# Tuning a minibinder against a MaoC family protein

A protein surface that combines an exposed strand edge, hydrophobic side chains and scattered charges poses an awkward chemical problem. A binder has to satisfy backbone hydrogen bonds and cover greasy patches without stranding polar groups away from water. The target here, a MaoC family protein, offered such a surface to an 85-residue minibinder. All structures and outcomes below came from a computer model, and none was measured.

Target sequence: MENLYFEDFEVGMEFETAGRTVTEADIVNFAAISGDWNPIHTDKEFAKNTVFGERIAHGLLTLAIASGLITRMRLVEKTIVAYYGIEKLRFTKPVFIGDTIKATLKVVDREEREKYGIVTFEVSVIKQTGDVVLTYISKSAIKKKGE

Starting binder: GDDADDAELELDLYYNDDGDIVFILEGRSRSGKEREARAERLSAEKAAKALSVYFSGFDTFQAERASDDDAAFDALFDAVEEALS

This is the structural model for those sequences.
């Protein structure tokens, strides 16, 4: 896939990632890396007694997987300048072991700067049920053509 | 949502035009209680700590039964505010 430059993005453009199934191994590995061994993620017997009735993925793990899915599309692999941050991040529903998630992105704004452009994306992470589990706004500085 | 009393939490974490790290957590509990934890000009260390506290605490907050008890909501904001200080 050819890398996109700032000028290639238009408000209203949409992208969709591949899906990825969240596994028990993902949760265990993320707990080991992050140090977050909260029993709501790791203790099946404890999780039975929560409102979810089942272990849930770490919210941050879901965000990390979404980031990886987006990166895997390779839209701006060689044209990204900087990632400015996340705004309006909301976790709306749990992700369970065995759920398959994907992300959708919509270009909602673009702003030209002297040496690069800023593209604003509305991101929704959805699971196989159609439920939205995570939404956020992201801003990326992307090279202009001829840079 | 389809329920006006659902809890809502939103996080902004970004660099402003001066290159400073800004952290803003805003929330409304299931009972309608509102809180904000805000800091500007954060060190990267404090921002990372506050982020870790928010994500871990929010997972626990989500696991609470739908409750008119604001204790989990307040504990989350108290922990984030401590990390920001």
């Amino acid at each position: 896939m050819e890398n996109l430059y700032f000028e290639d993005f238009e408000v209203g453009m949409e992208f969709e990632t591949a899906g990825r199934t969240v596994t028990e191994a993902d949760i265990v590995n993320f707990a080991a890396i992050s140090g977050d061994w909260n029993p709501i993620h790791t203790d099946k017997e404890f999780a039975k007694n929560t409102v979810f009735g089942e272990r849930i993925a770490h919210g941050l793990l879901t965000l990390a997987i979404a980031s990886g899915l987006i990166t895997r599309m390779r839209l701006v692999e060689k044209t990204i300048v900087a990632y400015y941050g996340i705004e309006k991040l909301r976790f709306t529903k749990p992700v369970f072991i065995g759920d398959t998630i994907k992300a959708t992105l919509k270009v909602v704004d673009r702003e030209e700067r002297e040496k690069y452009g800023i593209v604003t994306f509305e991101v929704s992470v959805i699971k196989q049920t159609g439920d939205v589990v995570l939404t956020y706004i992201s801003k990326s500085a992307i090279k202009k053509k001829g840079e | 949502g389809d329920d006006a009393d659902d809890a809502e939490l939103e996080l902004d974490l970004y660099y402003n035009d001066d290159g400073d790290i800004v952290f803003i957590l805003e929330g409304r509990s299931r009972s309608g209680k509102e809180r904000e934890a805000r800091a500007e000009r954060l060190s990267a260390e404090k921002a990372a700590k506050a982020l870790s506290v928010y994500f871990s605490g929010f997972d626990t907050f989500q696991a609470e039964r739908a409750s008119d008890d604001d204790a989990a909501f307040d504990a989350l904001f108290d922990a984030v505010e401590e990390a920001l200080s």

In the starting model, the binder's first strand paired with the target's backbone between Y84 and L89. The binder's first helix lay against target residues including H41, F52, L60 and F91. Every swap below was in the binder, and each design was built on, and compared with, the best design so far.

## 1. L11F and D12S

Both positions sat in the pairing strand. L11 made backbone hydrogen bonds with target K88 and L89, while D12 lay against target E87 and hydrogen-bonded to the K88 backbone.

The pair was predicted to improve binding greatly, and both swaps were carried forward. F11 and S12 kept those contacts, and F11 added packing against target L89, although binder A63 lost its backbone bond to target V51. Extra hydrophobic contact and removal of an acid beside E87 were both plausible reasons.

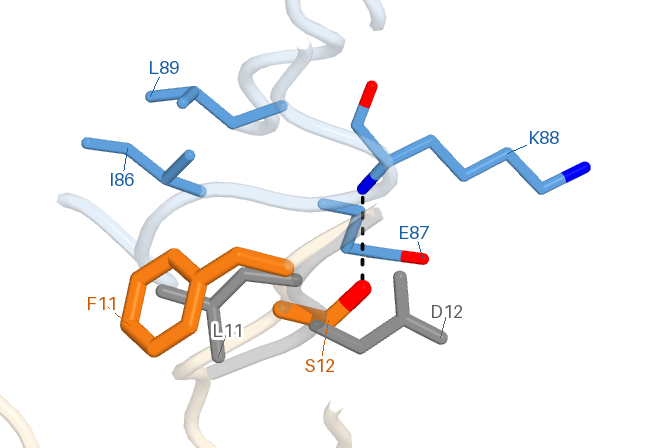
L11F and D12S near target I86, E87, K88 and L89, with old side chains in gray, new ones in orange and target residues in blue. Throughout, dashed lines are the polar contacts of just the one model drawn; the text goes by what most predictions agree on, which may be fewer bonds.

## 2. S12H and D17Y

S12 touched target E87 and the K88 backbone. D17, in a loop, formed a salt bridge with target R113.

This design ranked far worse. H12 kept serine's contacts and also leaned on K88, but Y17 found no lasting partner, and some packing elsewhere disappeared. The lost salt bridge may have mattered, as may the bulk of histidine.

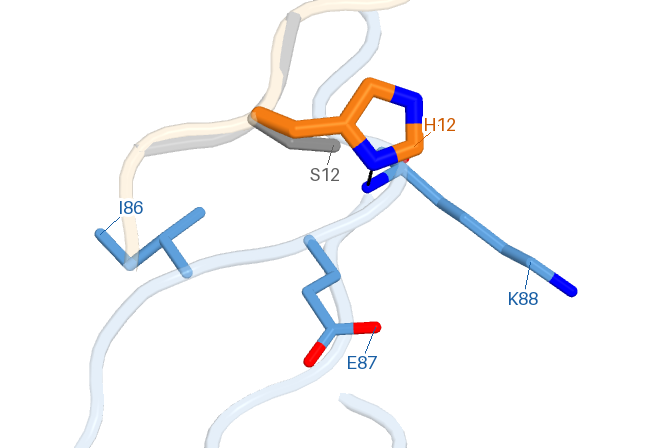
S12H beside target I86, E87 and K88.

## 3. F11L and Q62M

F11 rested on target L89, and Q62, in the helix, on target F52.

The swaps were expected to reduce affinity. L11 still made the backbone bonds and touched L89, whereas M62 only grazed target F52, F91 and T92. Binder F55 and D59 both lost contact with target G59, suggesting a less well seated helix.

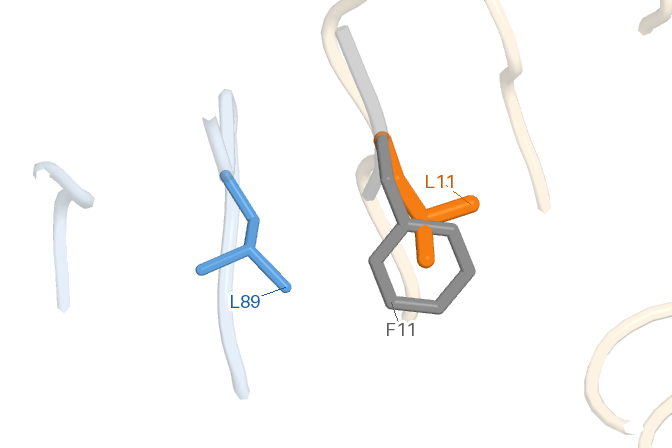
F11L next to target L89.

## 4. E10A and S56Y

E10 lay along target K88 and R90 and made a salt bridge with R90. S56, in the helix, just brushed target D36.

The result scored below the best design so far. A10 touched the same residues but could not pair charges, and Y56 only skimmed target N38. Binder F55 and D59 again lost target G59. The large new ring apparently offered little to offset these losses.

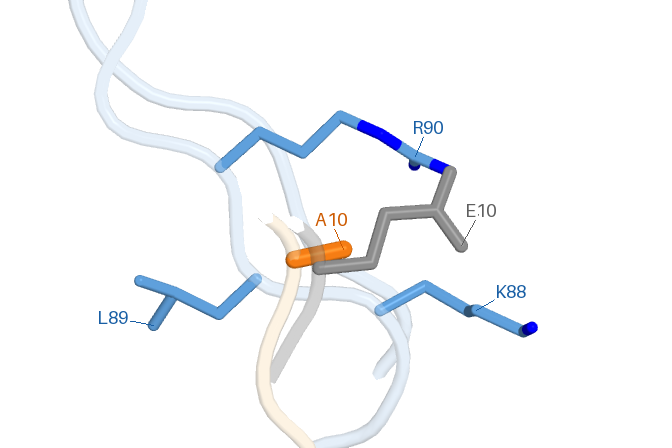
E10A with target K88, L89 and R90.

## 5. D59F and A66F

D59, in the helix, hydrogen-bonded to target H41 and the G59 backbone and touched H58, but also sat near the like charge of target D36. A66, in a loop, had only a glancing contact with target V51.

By the model, this design was much less likely to bind. F59 lay against H41 and G59 with neither hydrogen bond, and F66 had no consistent contact. Relieving the charge repulsion probably did not repay the lost polar bonds.

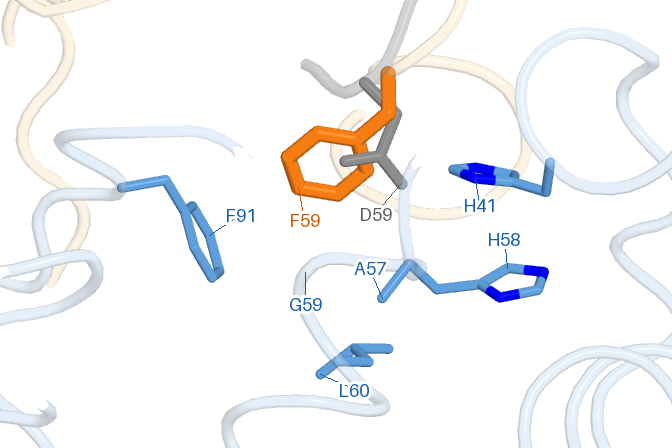
D59F among target H41, A57, H58, G59, L60 and F91.

## 6. Y15M and D59Y

Y15 made a backbone hydrogen bond with target Y84 at one end of the paired strand. D59 held its bonds to target H41 and G59.

Predicted binding was severely impaired. M15 hardly reached Y84. Y59 contacted target I40, H41 and H58 and bonded to the G59 backbone, but lost the H41 hydrogen bond. A frayed strand, an oversized ring at 59, or both could have been responsible.

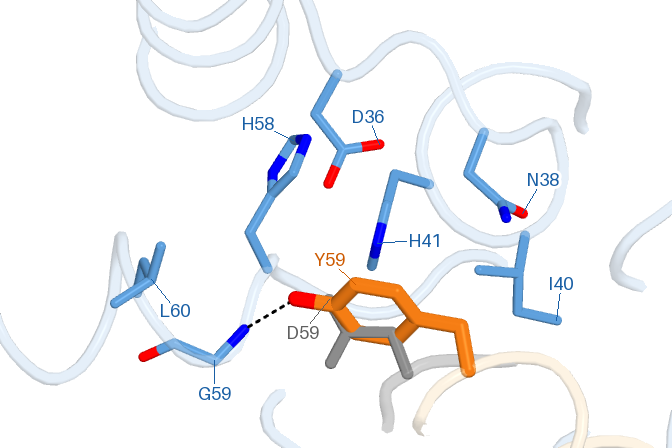
D59Y with target D36, N38, I40, H41, H58, G59 and L60.

## 7. S12T and F55Y

S12 sat beside target E87, and F55 nestled against target G59, L60, L89 and F91.

The design fell far down the ranking, and the model could not place it reliably, so its contacts were unknown. On general chemistry, a hydroxyl would be costly in that greasy pocket, though threonine's extra methyl could also have interfered.

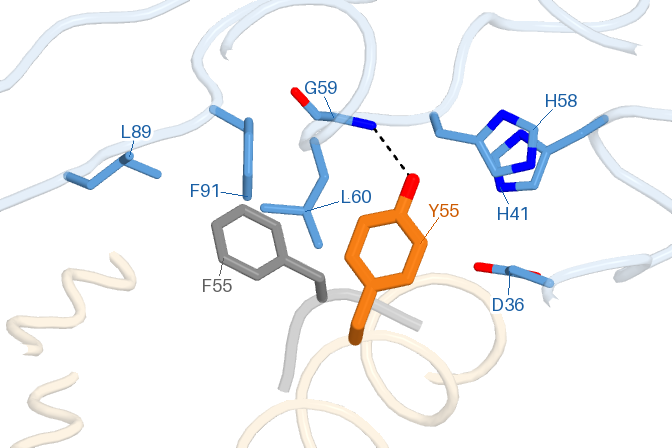
F55Y amid target D36, H41, H58, G59, L60, L89 and F91.

## 8. D59N and Q62M

D59 bonded to target H41 and G59 close to the acidic D36, while Q62 rested on target F52.

This pair ranked worse. N59 kept the H41 bond and touched target I40 but lost the G59 bond, and M62 again made only faint contacts. Binder T60 and A63 also lost contacts. Neutralizing position 59 brought no net gain here, though Q62M, shared with design 3, may have hidden a benefit.

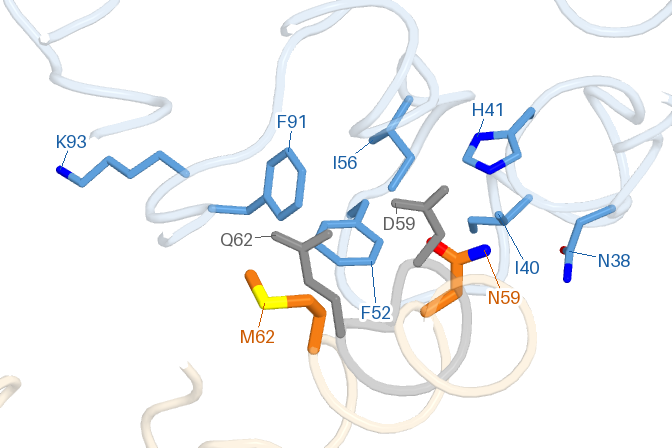
D59N and Q62M near target N38, I40, H41, F52, I56, F91 and K93.

## 9. E10F and L13N

E10 paired with target R90, and L13 made a backbone hydrogen bond with target I86.

A large drop in affinity was predicted, and no trustworthy binding arrangement emerged. Phenylalanine could not form a salt bridge, and asparagine generally suits strands less than leucine does, so either might have weakened the pairing.

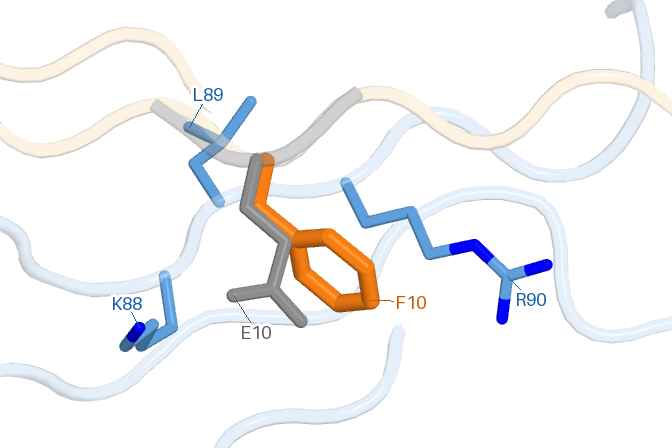
E10F alongside target K88, L89 and R90.

## 10. F11Y and Q62G

F11 contacted target L89 in the paired strand, and Q62 covered target F52.

The variant scored far below the best design so far, with its position on the target left uncertain. Tyrosine brought a polar group to a hydrophobic contact, while glycine removed a side chain and tends to destabilize helices. Either was a reasonable suspect.

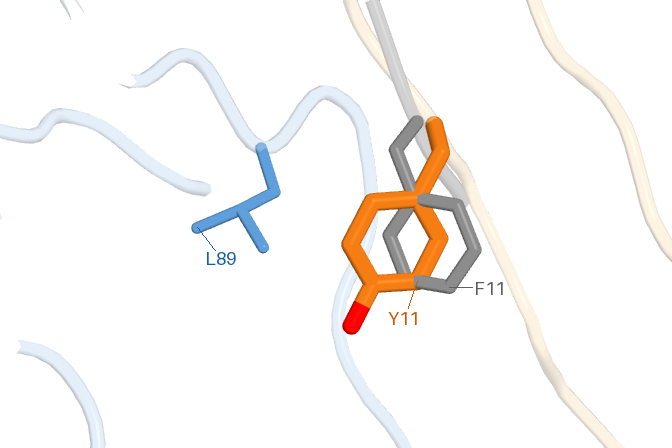
F11Y beside target L89.

## 11. F11M and S12M

These neighbors together engaged target E87, K88 and L89.

The model judged binding much less likely and did not settle on a dependable complex. Two flexible side chains in place of a rigid ring and a small polar group may have fitted the strand edge poorly.

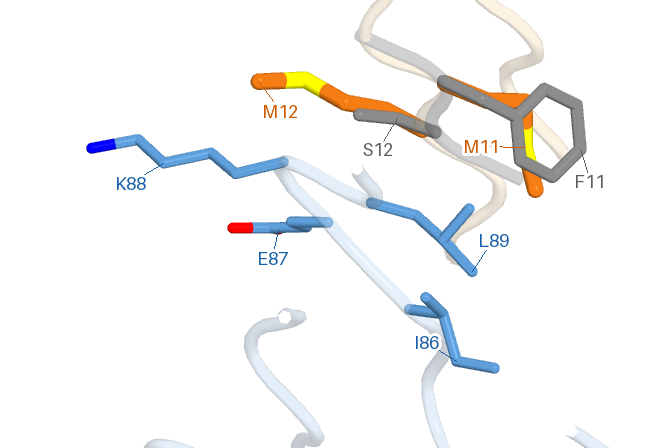
F11M and S12M with target I86, E87, K88 and L89.

## 12. S12L and Y54M

S12 lay against target E87 and bonded to the K88 backbone. Y54, in the helix, only grazed target F91.

This design ranked far worse and could not be placed with confidence. Histidine, threonine, methionine and leucine at 12 had now all appeared in much poorer designs, hinting at a preference for a very small residue, although each came with a second swap.

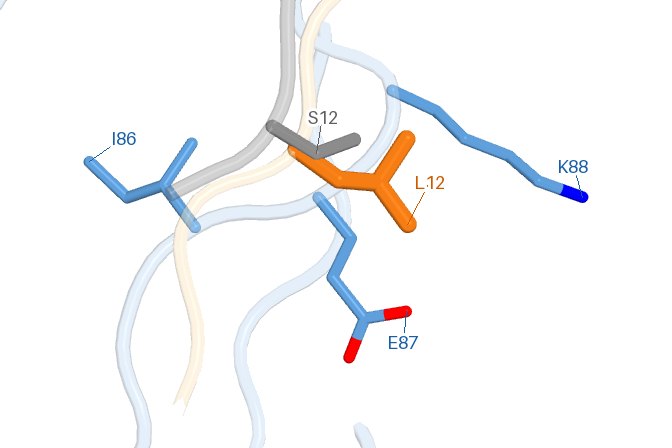
S12L near target I86, E87 and K88, with the variant laid onto the earlier design's pose.

## 13. E8W and E10Q

In the best design so far, E8 only brushed target R90, while E10 formed a salt bridge with it.

The swaps were predicted to impair binding. W8 settled against R90, and Q10 kept its packing but offered a neutral hydrogen bond in place of the salt bridge. Together with designs 4 and 9, this suggested that R90 was best met by a negative charge.

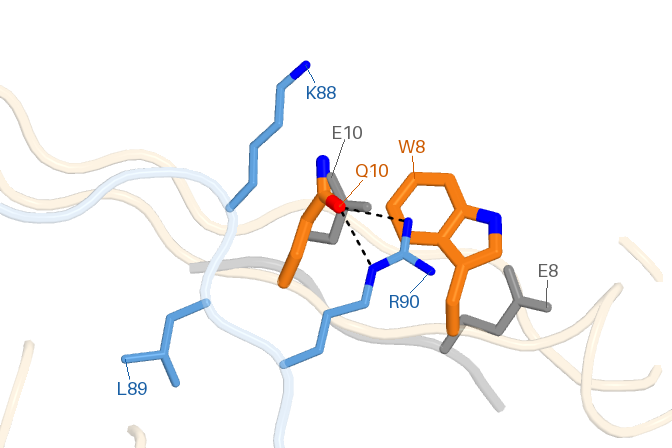
E10Q and E8W by target K88, L89 and R90.

## 14. Y14F and E64S

Y14, in the pairing strand, lay against target G85 and E87. E64, in the loop after the helix, had no persistent target contact.

This pair was expected to enhance affinity, and both swaps were carried forward. F14 kept the same contacts, and S64 lightly touched target V51. Nearby, binder Q62 reached target I56, A63 regained its backbone bond with V51, and R65 leaned on V51. A better seated loop was a plausible explanation, but neither swap was tested alone.

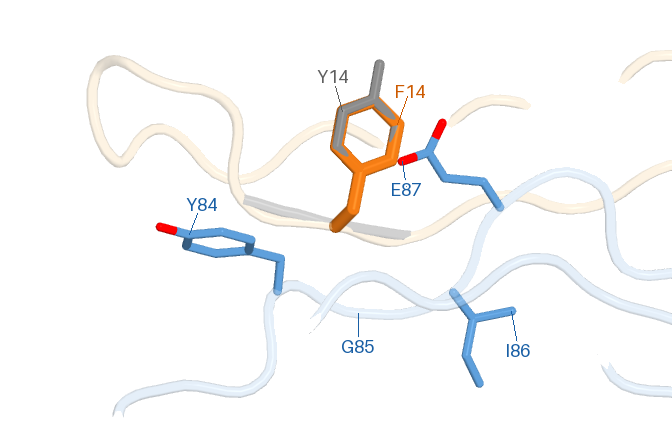
Y14F with target Y84, G85, I86 and E87.

## 15. Y54F and R65Y

Y54 by now had no regular target contact, and R65 lay against target V51.

The design scored below the best design so far. Neither new ring held a contact. Binder A66 moved onto V51, but A63 lost its backbone bond there and Q62 lost target I56, suggesting that the loop had shifted.

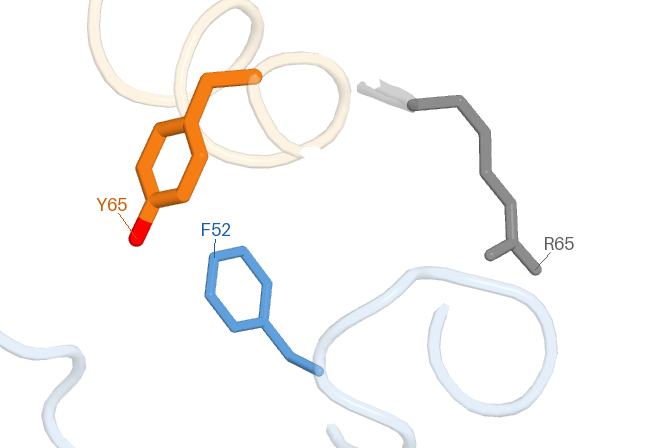
R65Y near target F52, with the old binder laid onto the new pose.

## 16. D5N and R65Y

D5, in a loop near the binder's start, had no stable partner, while R65 touched target V51.

By the model, binding became less likely. N5 just skimmed target T92, Y65 did not stay on the target, and the bond between binder A63 and V51 was lost again. That repetition pointed toward R65Y.

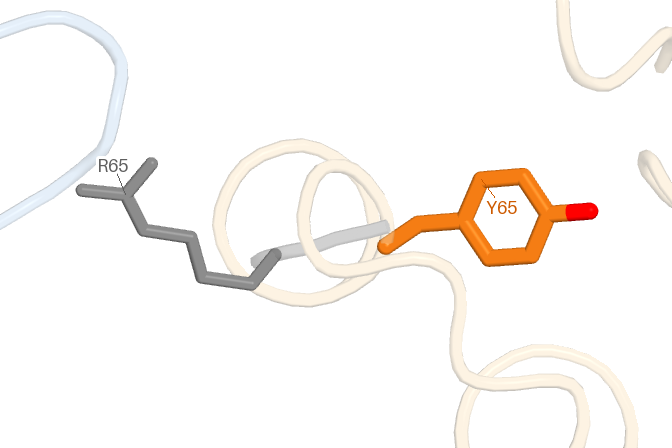
R65Y with the old binder laid onto the new pose and no target residue close enough to draw.

## 17. S56A and R65Y

S56 had a marginal contact with target D36, and R65 rested on target V51.

This design also ranked worse. A56 still grazed D36 and this time Y65 did touch V51, so the contacts did not explain the decline. R65Y was common to three poorer designs, making it the likely liability, though it was never isolated.

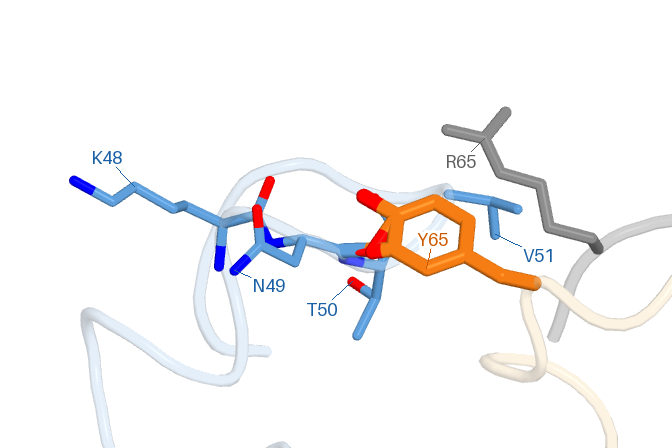
R65Y beside target K48, N49, T50 and V51.

## What this target wants from a binder

The best overall was design 14, carrying L11F, D12S, Y14F and E64S. It ranked far better than the start, and its predicted interface was confident.

Final binder: GDDADDAELEFSLFYNDDGDIVFILEGRSRSGKEREARAERLSAEKAAKALSVYFSGFDTFQASRASDDDAAFDALFDAVEEALS

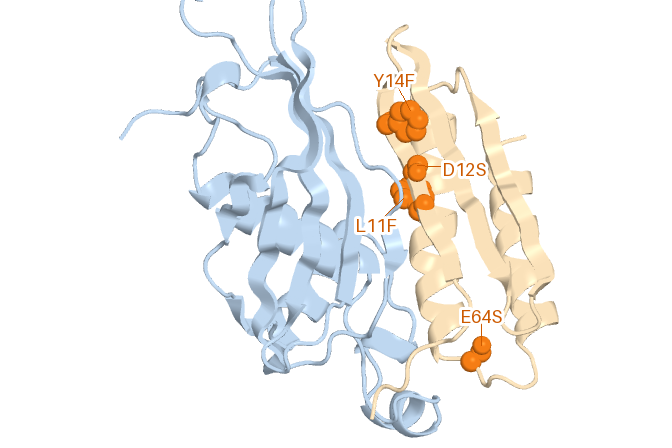
The whole final complex, with the target in pale blue, the binder in pale orange and the side chains that differ from the start as orange spheres.

Since all swaps came in pairs, preferences at single positions remained inferences. The predictions favored a binder strand paired with the target's Y84 to L89 edge through L11F, L13 and Y15. They favored phenylalanine at 11 against target L89, a small serine at 12 beside target E87, and phenylalanine at 14 over target G85. Acids at 10 and 17 suited target R90 and R113, although the final model showed only packing for E10.

In the binder's helix, the predictions favored a nonpolar F55 against target L60, L63, L89 and F91, supported by L51 and F58, which were never varied. They favored aspartate at 59, bonding to target H41 and G59 despite the nearby D36, and glutamine at 62 against target F52 and I56. Binder A63, S64 and R65 completed the contact around target V51.

The changes to avoid, by these predictions, were larger residues at binder position 12, aromatic rings at 59, tyrosine at 11, 55 or 65, methionine or glycine at 62, and loss of the acids facing the target's arginines.